# Side-chain swaps in an antibody Fv against a TusC homolog

Target, the TusC homolog of Haemophilus influenzae: MKIAFLFRTSPHGTSISREGLDAILAATAFCEPNDIGIFFIDDGVLNLIDNQQPEIIQQKDFIRTFKLLDLYDVEQRFICTASLQKFKLDNRELILSCEKIDRSLLLEKLNQAGKLFTF

Starting Fv: VH: EVQLVESGGGLVQPGGSLKLSCAASGFTFSDYKMNWVRQAPGKGLEWVARIDPKSERSDTYYADSVKDRFTISRDDSKNTAYLQMNNLKTEDTAVYYCARTPGRSSLNLAYWGQGTLVTVSS VL: QTVVTQEPSLTVSPGGTVTLTCGSSTGALTNGHRVNWVQQKPGQAPRGLIGSTTNRFSGTPARFSGSLLGGKAALTLSGVQPEDEAEYYCLLILITQSVFGGGTKLTVL

Predicted starting complex, target first:
């Protein structure tokens, strides 16, 4: 894994999560998808929770969500189990599938990345 | 090895209904997006529908030509995807293929079944 | 509606090189677009060759390559074999829908 993108803050009230998503998409132009890792920890797990009904998601709204990552083959996606449990979301369906791992393993994987970008 | 087997095709009159099945084996079906693609006799391929895995809320997507008439669904306990086709028209006559993506996080179509023929005719 | 355009037919000699193209009615294809190439031999089910514009799937011969050329997706066959005679479809992947081109019939003479 050459580049890691860590999401640790809530999407609510800021553009930080959108900036992080845009950075991932830009990285796909210069890196192989298998060299990219996406990580969700702490309040960052809220980026994968969508309370809106799927039928109201339009094409333009879809390009503003993490579902867009499936278009670009970014499959190394990890989410902290303890962070999900903190928000009582451990049984909640996510808008994007992630490997659920404990915090220590998540941090270990982050330490192996060549570059780390945090949002 | 990945295997996809379509069934449920046959002859149906205009306005009728048919339900197709795609039985999957050789992979963890519940992790993958599943697609339906059709090919009218002597014509090209037409993408019909996609369903996401349950871990992505089983979201569904349709071509405009079949929206509101066709419903894609899945039963992960049976490793099977379905296509419910209602209000069938003669232009729905085609071989229907199911297809799987190359990976869990892809929208490309890599693995295909052999297809099942649907004929809509009086 | 997005229309995806391919050459209806192309001919190449065995050992030759041919390039098939895939264009969109909505404008030039860029690195932000994703194109899937699918092969269908006569009387057979389709099979995927290349995903995400450039990536060969497992089992796709190395003589097949995908690229962007002049605002279009391109499938290049180098050292064409008789068994490459087939119809080739490009699929333009749009996140909520996907659109096939009309297909290119490749004849190997």
């Amino acid at each position: 894994m050459k580049i890691a993108f860590l999401f640790r803050t809530s999407p609510h009230g800021t553009s930080i999560s959108r900036e992080g998503l845009d950075a991932i998409l830009a990285a796909t132009a210069f890196c192989e998808p298998n060299d990219i890792g996406i990580f969700f920890i702490d309040d960052g797990v809220l980026n994968l929770i969508d309370n809106q009904q799927p039928e109201i998601i339009q094409q333009k709204d879809f390009i503003r969500t993490f579902k867009l990552l499936d278009l670009y083959d970014v499959e190394q996606r990890f989410i902290c189990t303890a962070s999900l449990q903190k928000f009582k979301l451990d049984n909640r369906e996510l808008i994007l599938s992630c490997e659920k791992i404990d915090r220590s393993l998540l941090l270990e994987k982050l330490n192996q990345a060549g570059k780390l970008f945090t949002f | 090895e990945v295997q996809l087997v379509e069934s449920g095709g046959g002859l149906v009159q205009p306005g009728g209904s048919l339900k197709l099945s795609c039985a999957a084996s050789g992979f963890t079906f519940s992790d993958y997006k599943m697609n339906w693609v059709r090919q009218a006799p002597g014509k090209g391929l037409e993408w019909v529908a996609r369903i996401d895995p349950k871990s992505e809320r089983s979201d569904t997507y349709y071509a405009d030509s079949v929206k509101d008439r066709f419903t894609i669904s899945r039963d992960d306990s049976k490793n099977t995807a379905y296509l419910q086709m209602n209000n069938l028209k003669t232009e729905d006559t085609a071989v229907y293929y199911c297809a799987r993506t190359p990976g869990r996080s892809s929208l490309n179509l890599a693995y295909w079944g052999q297809g099942t023929l649907v004929t809509v005719s009086s | 509606q997005t229309v995806v355009t391919q050459e209806p037919s192309l001919t190449v000699s065995p050992g030759g090189t041919v390039t098939l193209t895939c264009g969109s009615s909505t404008g030039a294809l860029t690195n932000g677009h994703r194109v899937n190439w699918v092969q269908q031999k006569p009387g057979q089910a389709p099979r995927g060759l290349i995903g995400s514009t450039t990536n060969r799937f497992s089992g796709t011969p190395a003589r097949f390559s995908g690229s962007l050329l002049g605002g279009k997706a391109a499938l290049t066959l180098s050292g064409v074999q008789p068994e490459d005679e087939a119809e080739y479809y490009c699929l333009l992947i749009l996140i909520t829908q996907s659109v096939f081109g009309g297909g290119t019939k490749l004849t190997v003479l």

The site combined a largely hydrophobic helical patch (L68, L71, Y72) with charged residues (K67, D70, D73, E75, R77) and a loop at I95 to S97. The heavy chain (VH) met the charges and the loop, while the light chain (VL) mainly covered the patch.

Binder residues carry a VH or VL label, and unlabelled residues belong to the target. Numbering is sequential along each chain and follows no antibody scheme. Every structure and binding effect described here was predicted by computation, not measured. Each round began from the parent sequence, the best design up to that point.

## Round 1

The swaps were VH P102→A + VH S105→G + VH S106→T + VL I95→V. VH S105 had touched E75 and hydrogen-bonded to R77, VH S106 had bonded to D73, and VL I95 had rested on L68. The proline had no stable contact.

The set was predicted to be neutral, and the parent sequence stayed. Glycine bonded to E75 through its backbone, threonine kept the D73 bond, and valine lay against Q59, F62 and I63. These contacts may have offset those that VL lost at L71 and Y72.

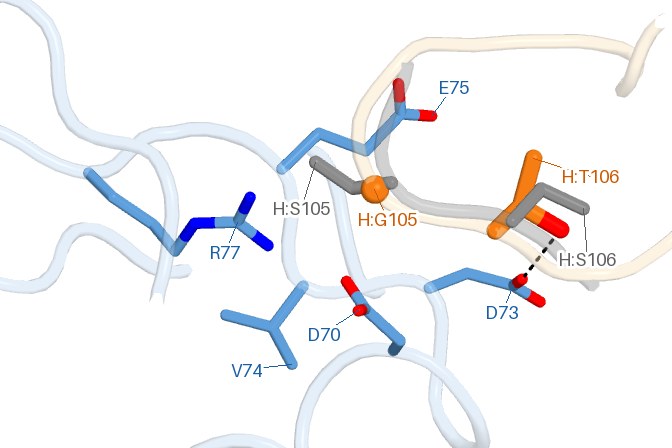
VH S105→G + VH S106→T near target D73, E75 and R77, with old side chains gray, new ones orange and target residues blue. Throughout, dashed lines are the polar contacts of just the one model drawn; the text counts only contacts that most of the models share.

## Round 2

In VH S55→L + VH E56→F, the serine had only grazed L94 and S97. The glutamate had formed a salt bridge with R77, lain along I95 to S97 and hydrogen-bonded to S97.

Predicted affinity decreased sharply, and the pair was dropped. The complex could not be modelled with confidence. Phenylalanine cannot supply glutamate's polar interactions, a plausible cause, although the leucine may have contributed.

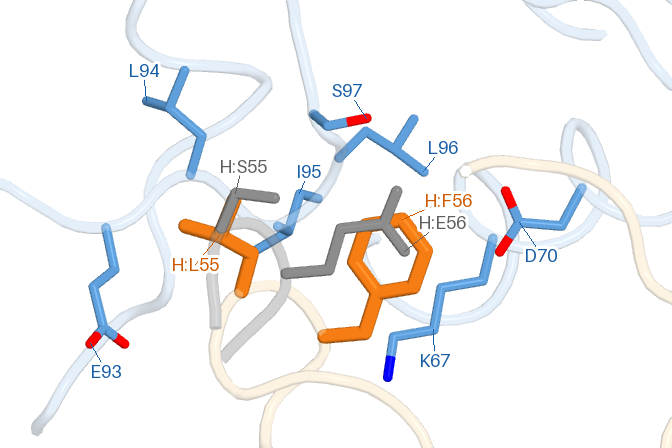
VH S55→L + VH E56→F beside target K67, D70 and E93 to S97.

## Round 3

This round combined VH D52→E + VH T101→V + VH S105→G + VL T96→D. VH D52 had paired with K67, and VH S105 with E75 and R77. Neither threonine had a steady partner.

The variant came out far behind in the prediction and was set aside. It had no reliable pose to explain why. The longer acid might have fitted K67 poorly, but that swap was not isolated.

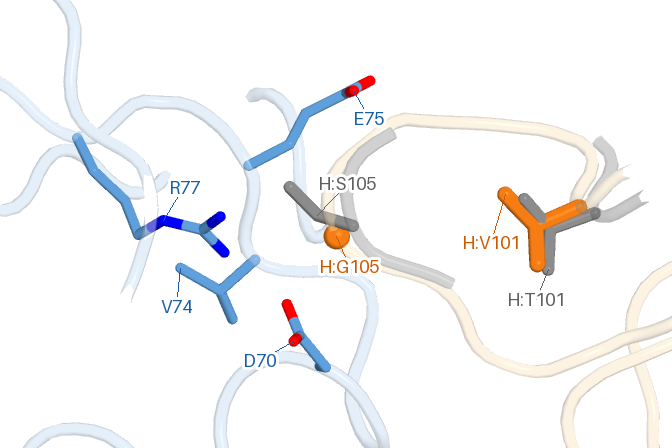
VH T101→V + VH S105→G, with target D70, V74, E75 and R77.

## Round 4

VH E56→D + VH S105→G shortened two partners of R77. The glutamate had also reached S97, and the serine E75.

The pair was predicted to be deleterious and was not kept. Its placement on the target was uncertain. Since the glycine had been tolerated within round 1, a reasonable inference is that aspartate, despite keeping the charge, was too short to link R77 and S97.

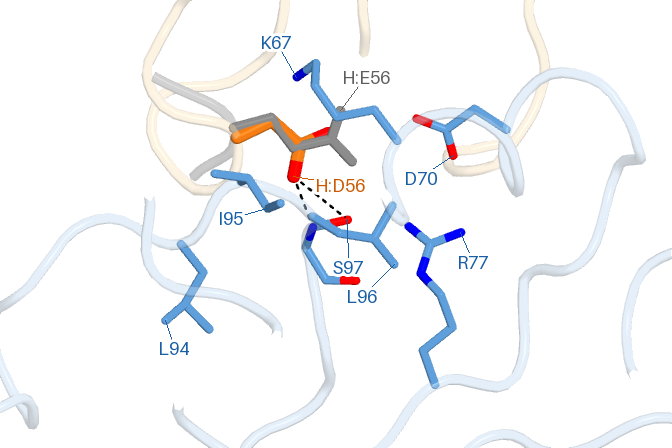
VH E56→D among target K67, D70, R77 and L94 to S97.

## Round 5

Next came VH K33→N + VH N108→V + VL R34→F + VL I93→W. VH K33 had formed a salt bridge with D70, and VH N108 had brushed D73. Both VL residues had leaned on L71, the arginine also on Y72.

Predicted affinity decreased greatly, leaving the parent sequence in place. No trustworthy pose emerged. Losing the charge pair or crowding the helix with aromatic rings could each have been responsible.

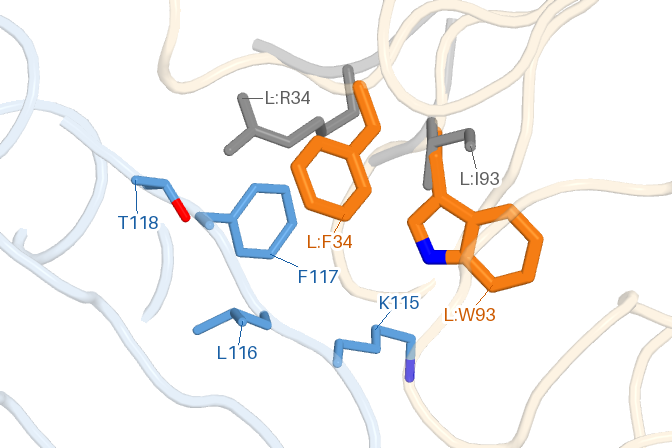
VL R34→F + VL I93→W, with the old binder laid onto the new pose and target K115 to T118 drawn.

## Round 6

The swaps were VH S105→Y + VL G32→L. The serine had contacted E75 and R77, and the glycine backbone had hydrogen-bonded to Y72.

This variant came out ahead in the prediction and became the parent sequence. Tyrosine spread across E75, R77 and S97, while leucine kept the backbone bond. VH S55 gained a hydrogen bond to S97, and VH S106 lost its bond to D73. The ring's broader packing may have helped, but either swap could have carried the gain.

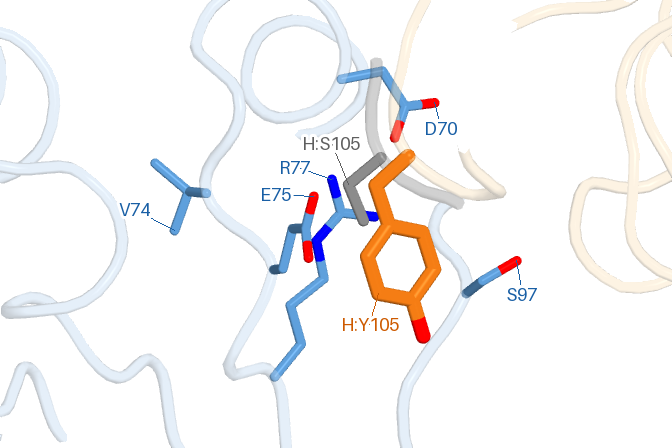
VH S105→Y with target E75, R77 and S97.

## Round 7

A single swap, VH L107→I, altered a residue that had packed against D70 and L71.

Predicted affinity increased, and the swap was carried forward. Isoleucine packed against L71 alone. VL R34 gained a hydrogen bond to the L71 backbone, and the VH E56 backbone gained one to K67. Branching closer to the main chain probably suited the helix surface and let neighbouring loops settle.

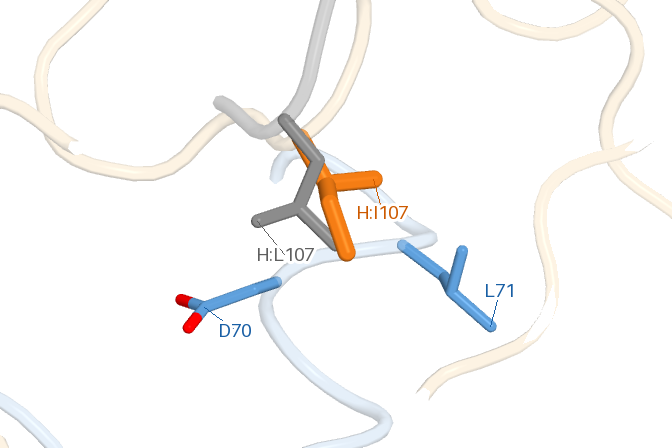
VH L107→I beside target D70 and L71.

## Round 8

In VH Y105→S + VL Q97→Y, the outgoing tyrosine had covered E75, R77 and S97, whereas the glutamine had made no lasting contact.

The combination was predicted to be deleterious and was discarded. Serine retained only E75, and VL Y97 hydrogen-bonded to D61. VH S55 lost its bond to S97 and VH E56 its links to K67, losses that may have outweighed the new VL contacts.

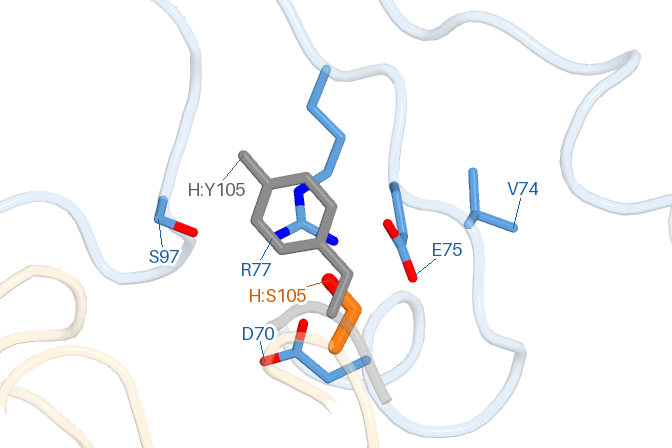
VH Y105→S with target E75, R77 and S97.

## Round 9

This round applied VH Y105→S + VL L32→R + VL I93→L + VL L94→G. The tyrosine had lain on E75, R77 and S97, the VL L32 backbone had bonded to Y72, and VL I93 had touched L71. VL L94 had no regular partner.

The set was predicted to be beneficial and became the parent sequence. This time serine both touched E75 and hydrogen-bonded to R77. Arginine kept the Y72 backbone bond, and VL L93 only skimmed L71. These contacts do not readily explain the gain, though the contrast with round 8 suggests that the accompanying VL swaps mattered.

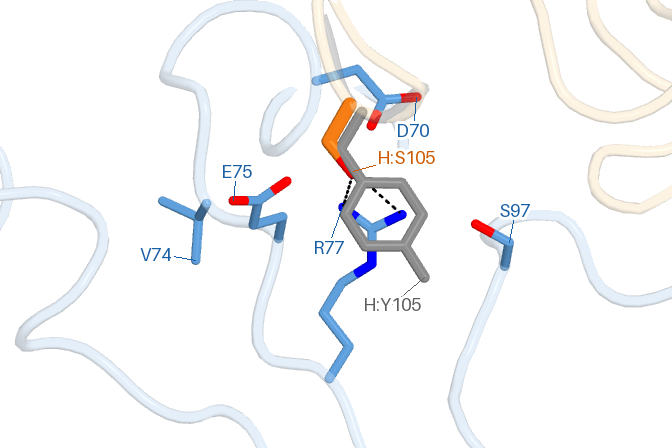
VH Y105→S near target D70, E75, R77 and S97.

## Round 10

VH K54→N + VH S55→L replaced a lysine that had rested on E93 and a serine that had lightly touched L94, L96 and S97.

The variant fell far behind in the prediction and was dropped. Asparagine bonded to the backbone of L94 and I95, but the pose shifted. VH D52 lost K67 and approached D70, while VH E56 approached D50, placing acid near acid. Round 2 shared the leucine, hinting that VH position 55 had little room.

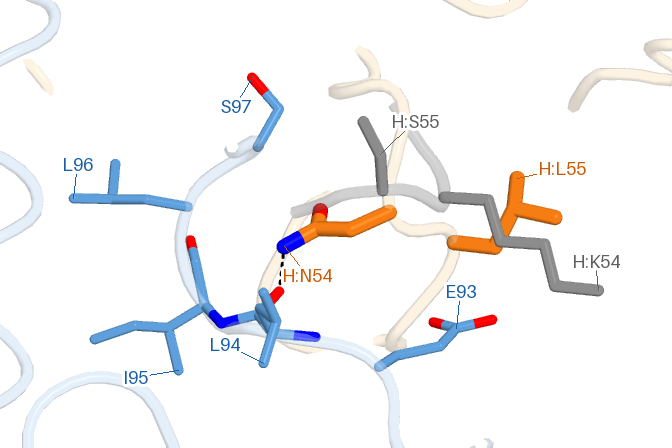
VH K54→N + VH S55→L along target E93 to S97.

## Round 11

The swaps were VH G103→S + VH S105→G + VH I107→L + VL T96→D. VH G103 had lacked a steady contact, VH S105 had met E75 and R77, VH I107 had touched L71, and VL T96 had touched I63.

Predicted affinity was essentially unchanged, so the parent sequence stood. VH S103 and the VH G105 backbone bonded to E75, leucine touched D70 and L71, and aspartate formed a salt bridge with R64. The new polar contacts may have balanced the reversal of round 7.

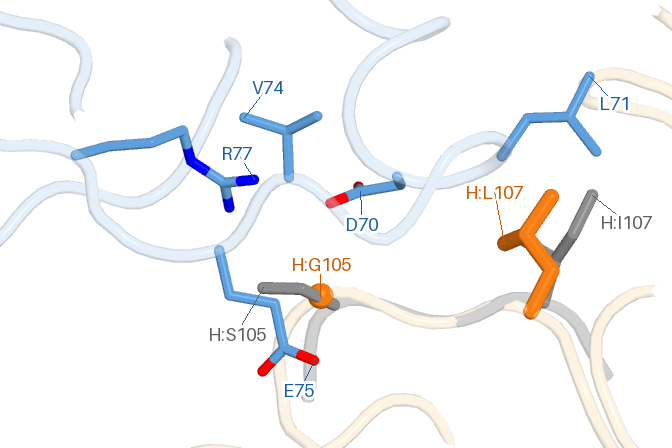
VH S105→G + VH I107→L with target D70, L71, E75 and R77.

## Round 12

A related set followed: VH G103→S + VH S105→G + VH I107→L + VL I95→V. The VH residues began as in round 11, and VL I95 had packed against K67 and L68.

It came out about level in the prediction and was not adopted. VH S103 again bonded to E75, while VH G105 made only glancing contact. Valine preserved the K67 and L68 packing, suggesting that a smaller aliphatic group could serve there.

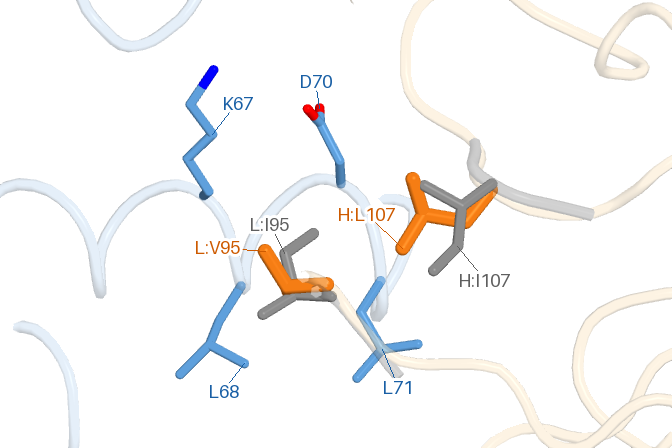
VL I95→V + VH I107→L against target K67, L68, D70 and L71.

## Round 13

VH E56→K reversed a single charge. The glutamate had paired with R77 and hydrogen-bonded to S97, while sitting near the like-charged D70.

The swap was predicted to be strongly deleterious and was rejected. Lysine formed a salt bridge with D70, but lay close to the positive R77 and lost the S97 hydrogen bonds. VH R57 also came off L94 and I95. Engaging R77 and S97 apparently mattered more than relieving repulsion from D70.

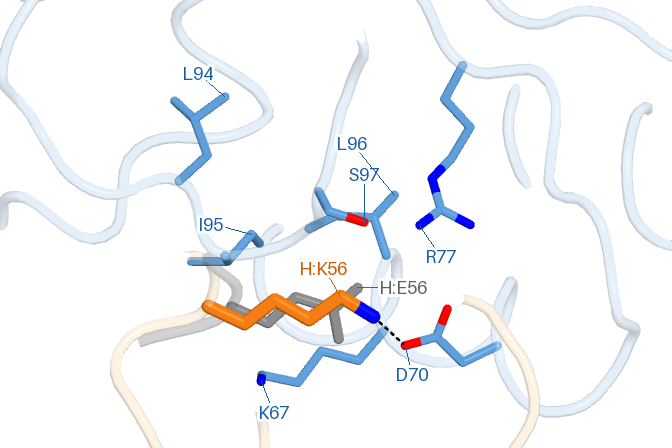
VH E56→K among target D70, R77 and L94 to S97.

## Round 14

This round combined VH S105→Y + VH I107→Y + VL R32→V + VL I95→L. The serine had contacted E75 and R77, and VH I107 had met L71. The arginine backbone had bonded to Y72, and VL I95 had covered K67 and L68.

Predicted affinity decreased, and the parent sequence was retained. VH Y107 bonded to the K67 backbone and VL L95 extended to I63 and T65, yet VH E56 lost its salt bridge with R77. The added bulk may have disturbed that pairing, though no single swap can be blamed.

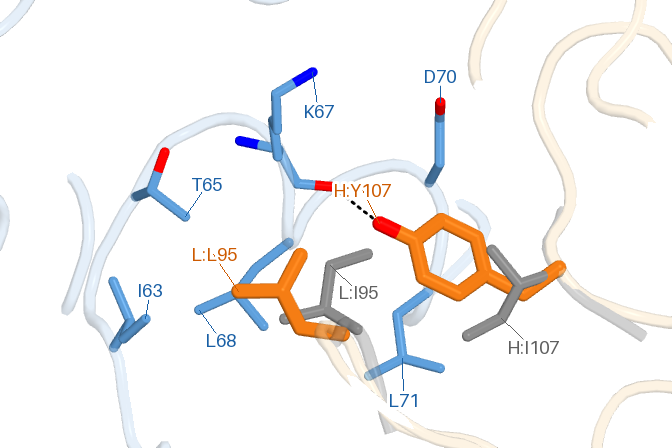
VL I95→L + VH I107→Y with target I63, T65, K67, L68, D70 and L71.

## The resulting design

The round 9 variant was the best overall, far ahead of the start in the prediction. Its net swaps were VH L107→I + VL G32→R + VL I93→L + VL L94→G.

Final Fv: VH: EVQLVESGGGLVQPGGSLKLSCAASGFTFSDYKMNWVRQAPGKGLEWVARIDPKSERSDTYYADSVKDRFTISRDDSKNTAYLQMNNLKTEDTAVYYCARTPGRSSINLAYWGQGTLVTVSS VL: QTVVTQEPSLTVSPGGTVTLTCGSSTGALTNRHRVNWVQQKPGQAPRGLIGSTTNRFSGTPARFSGSLLGGKAALTLSGVQPEDEAEYYCLLLGITQSVFGGGTKLTVL

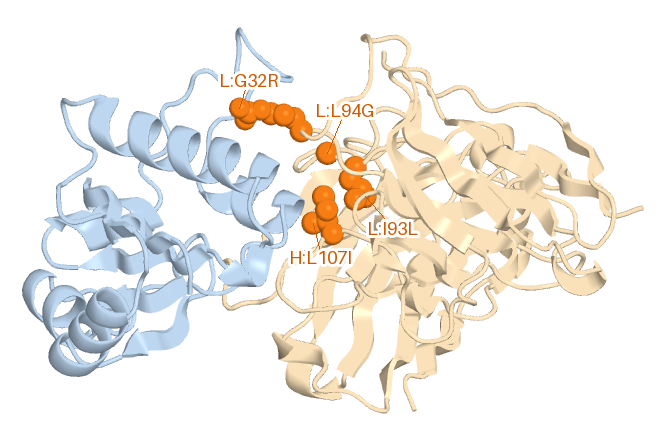
The whole final complex, with the target pale blue, the binder pale orange and side chains that differ from the start as orange spheres.

## What this target wants from a binder

The predictions favored matched charges around a compact hydrophobic contact. The clearest preferences, each backed by a single swap, were glutamate at VH 56, reaching R77 and S97, and isoleucine over leucine at VH 107, against L71. The favored model also paired VH K33 with D70, VH D52 and VH D59 with K67, and VH R57 with D50, though none of these was varied alone.

On the light chain, the favored arrangement placed VL R34 over L71 and Y72, VL S52 at D73, and an aliphatic residue at VL 95 against K67 and L68. VL 32 bonded to Y72 through its backbone with every residue tried. VH 105 accommodated serine, glycine or tyrosine, depending on the accompanying swaps.

The predictions disfavored a positive charge at VH 56. They also disfavored combinations that shortened that glutamate or made it aromatic, put leucine at VH 55, altered VH K33 or VH D52, or placed aromatic rings at the positions facing L71. Extra contacts did not compensate in variants that lost the pairing of VH E56 with R77.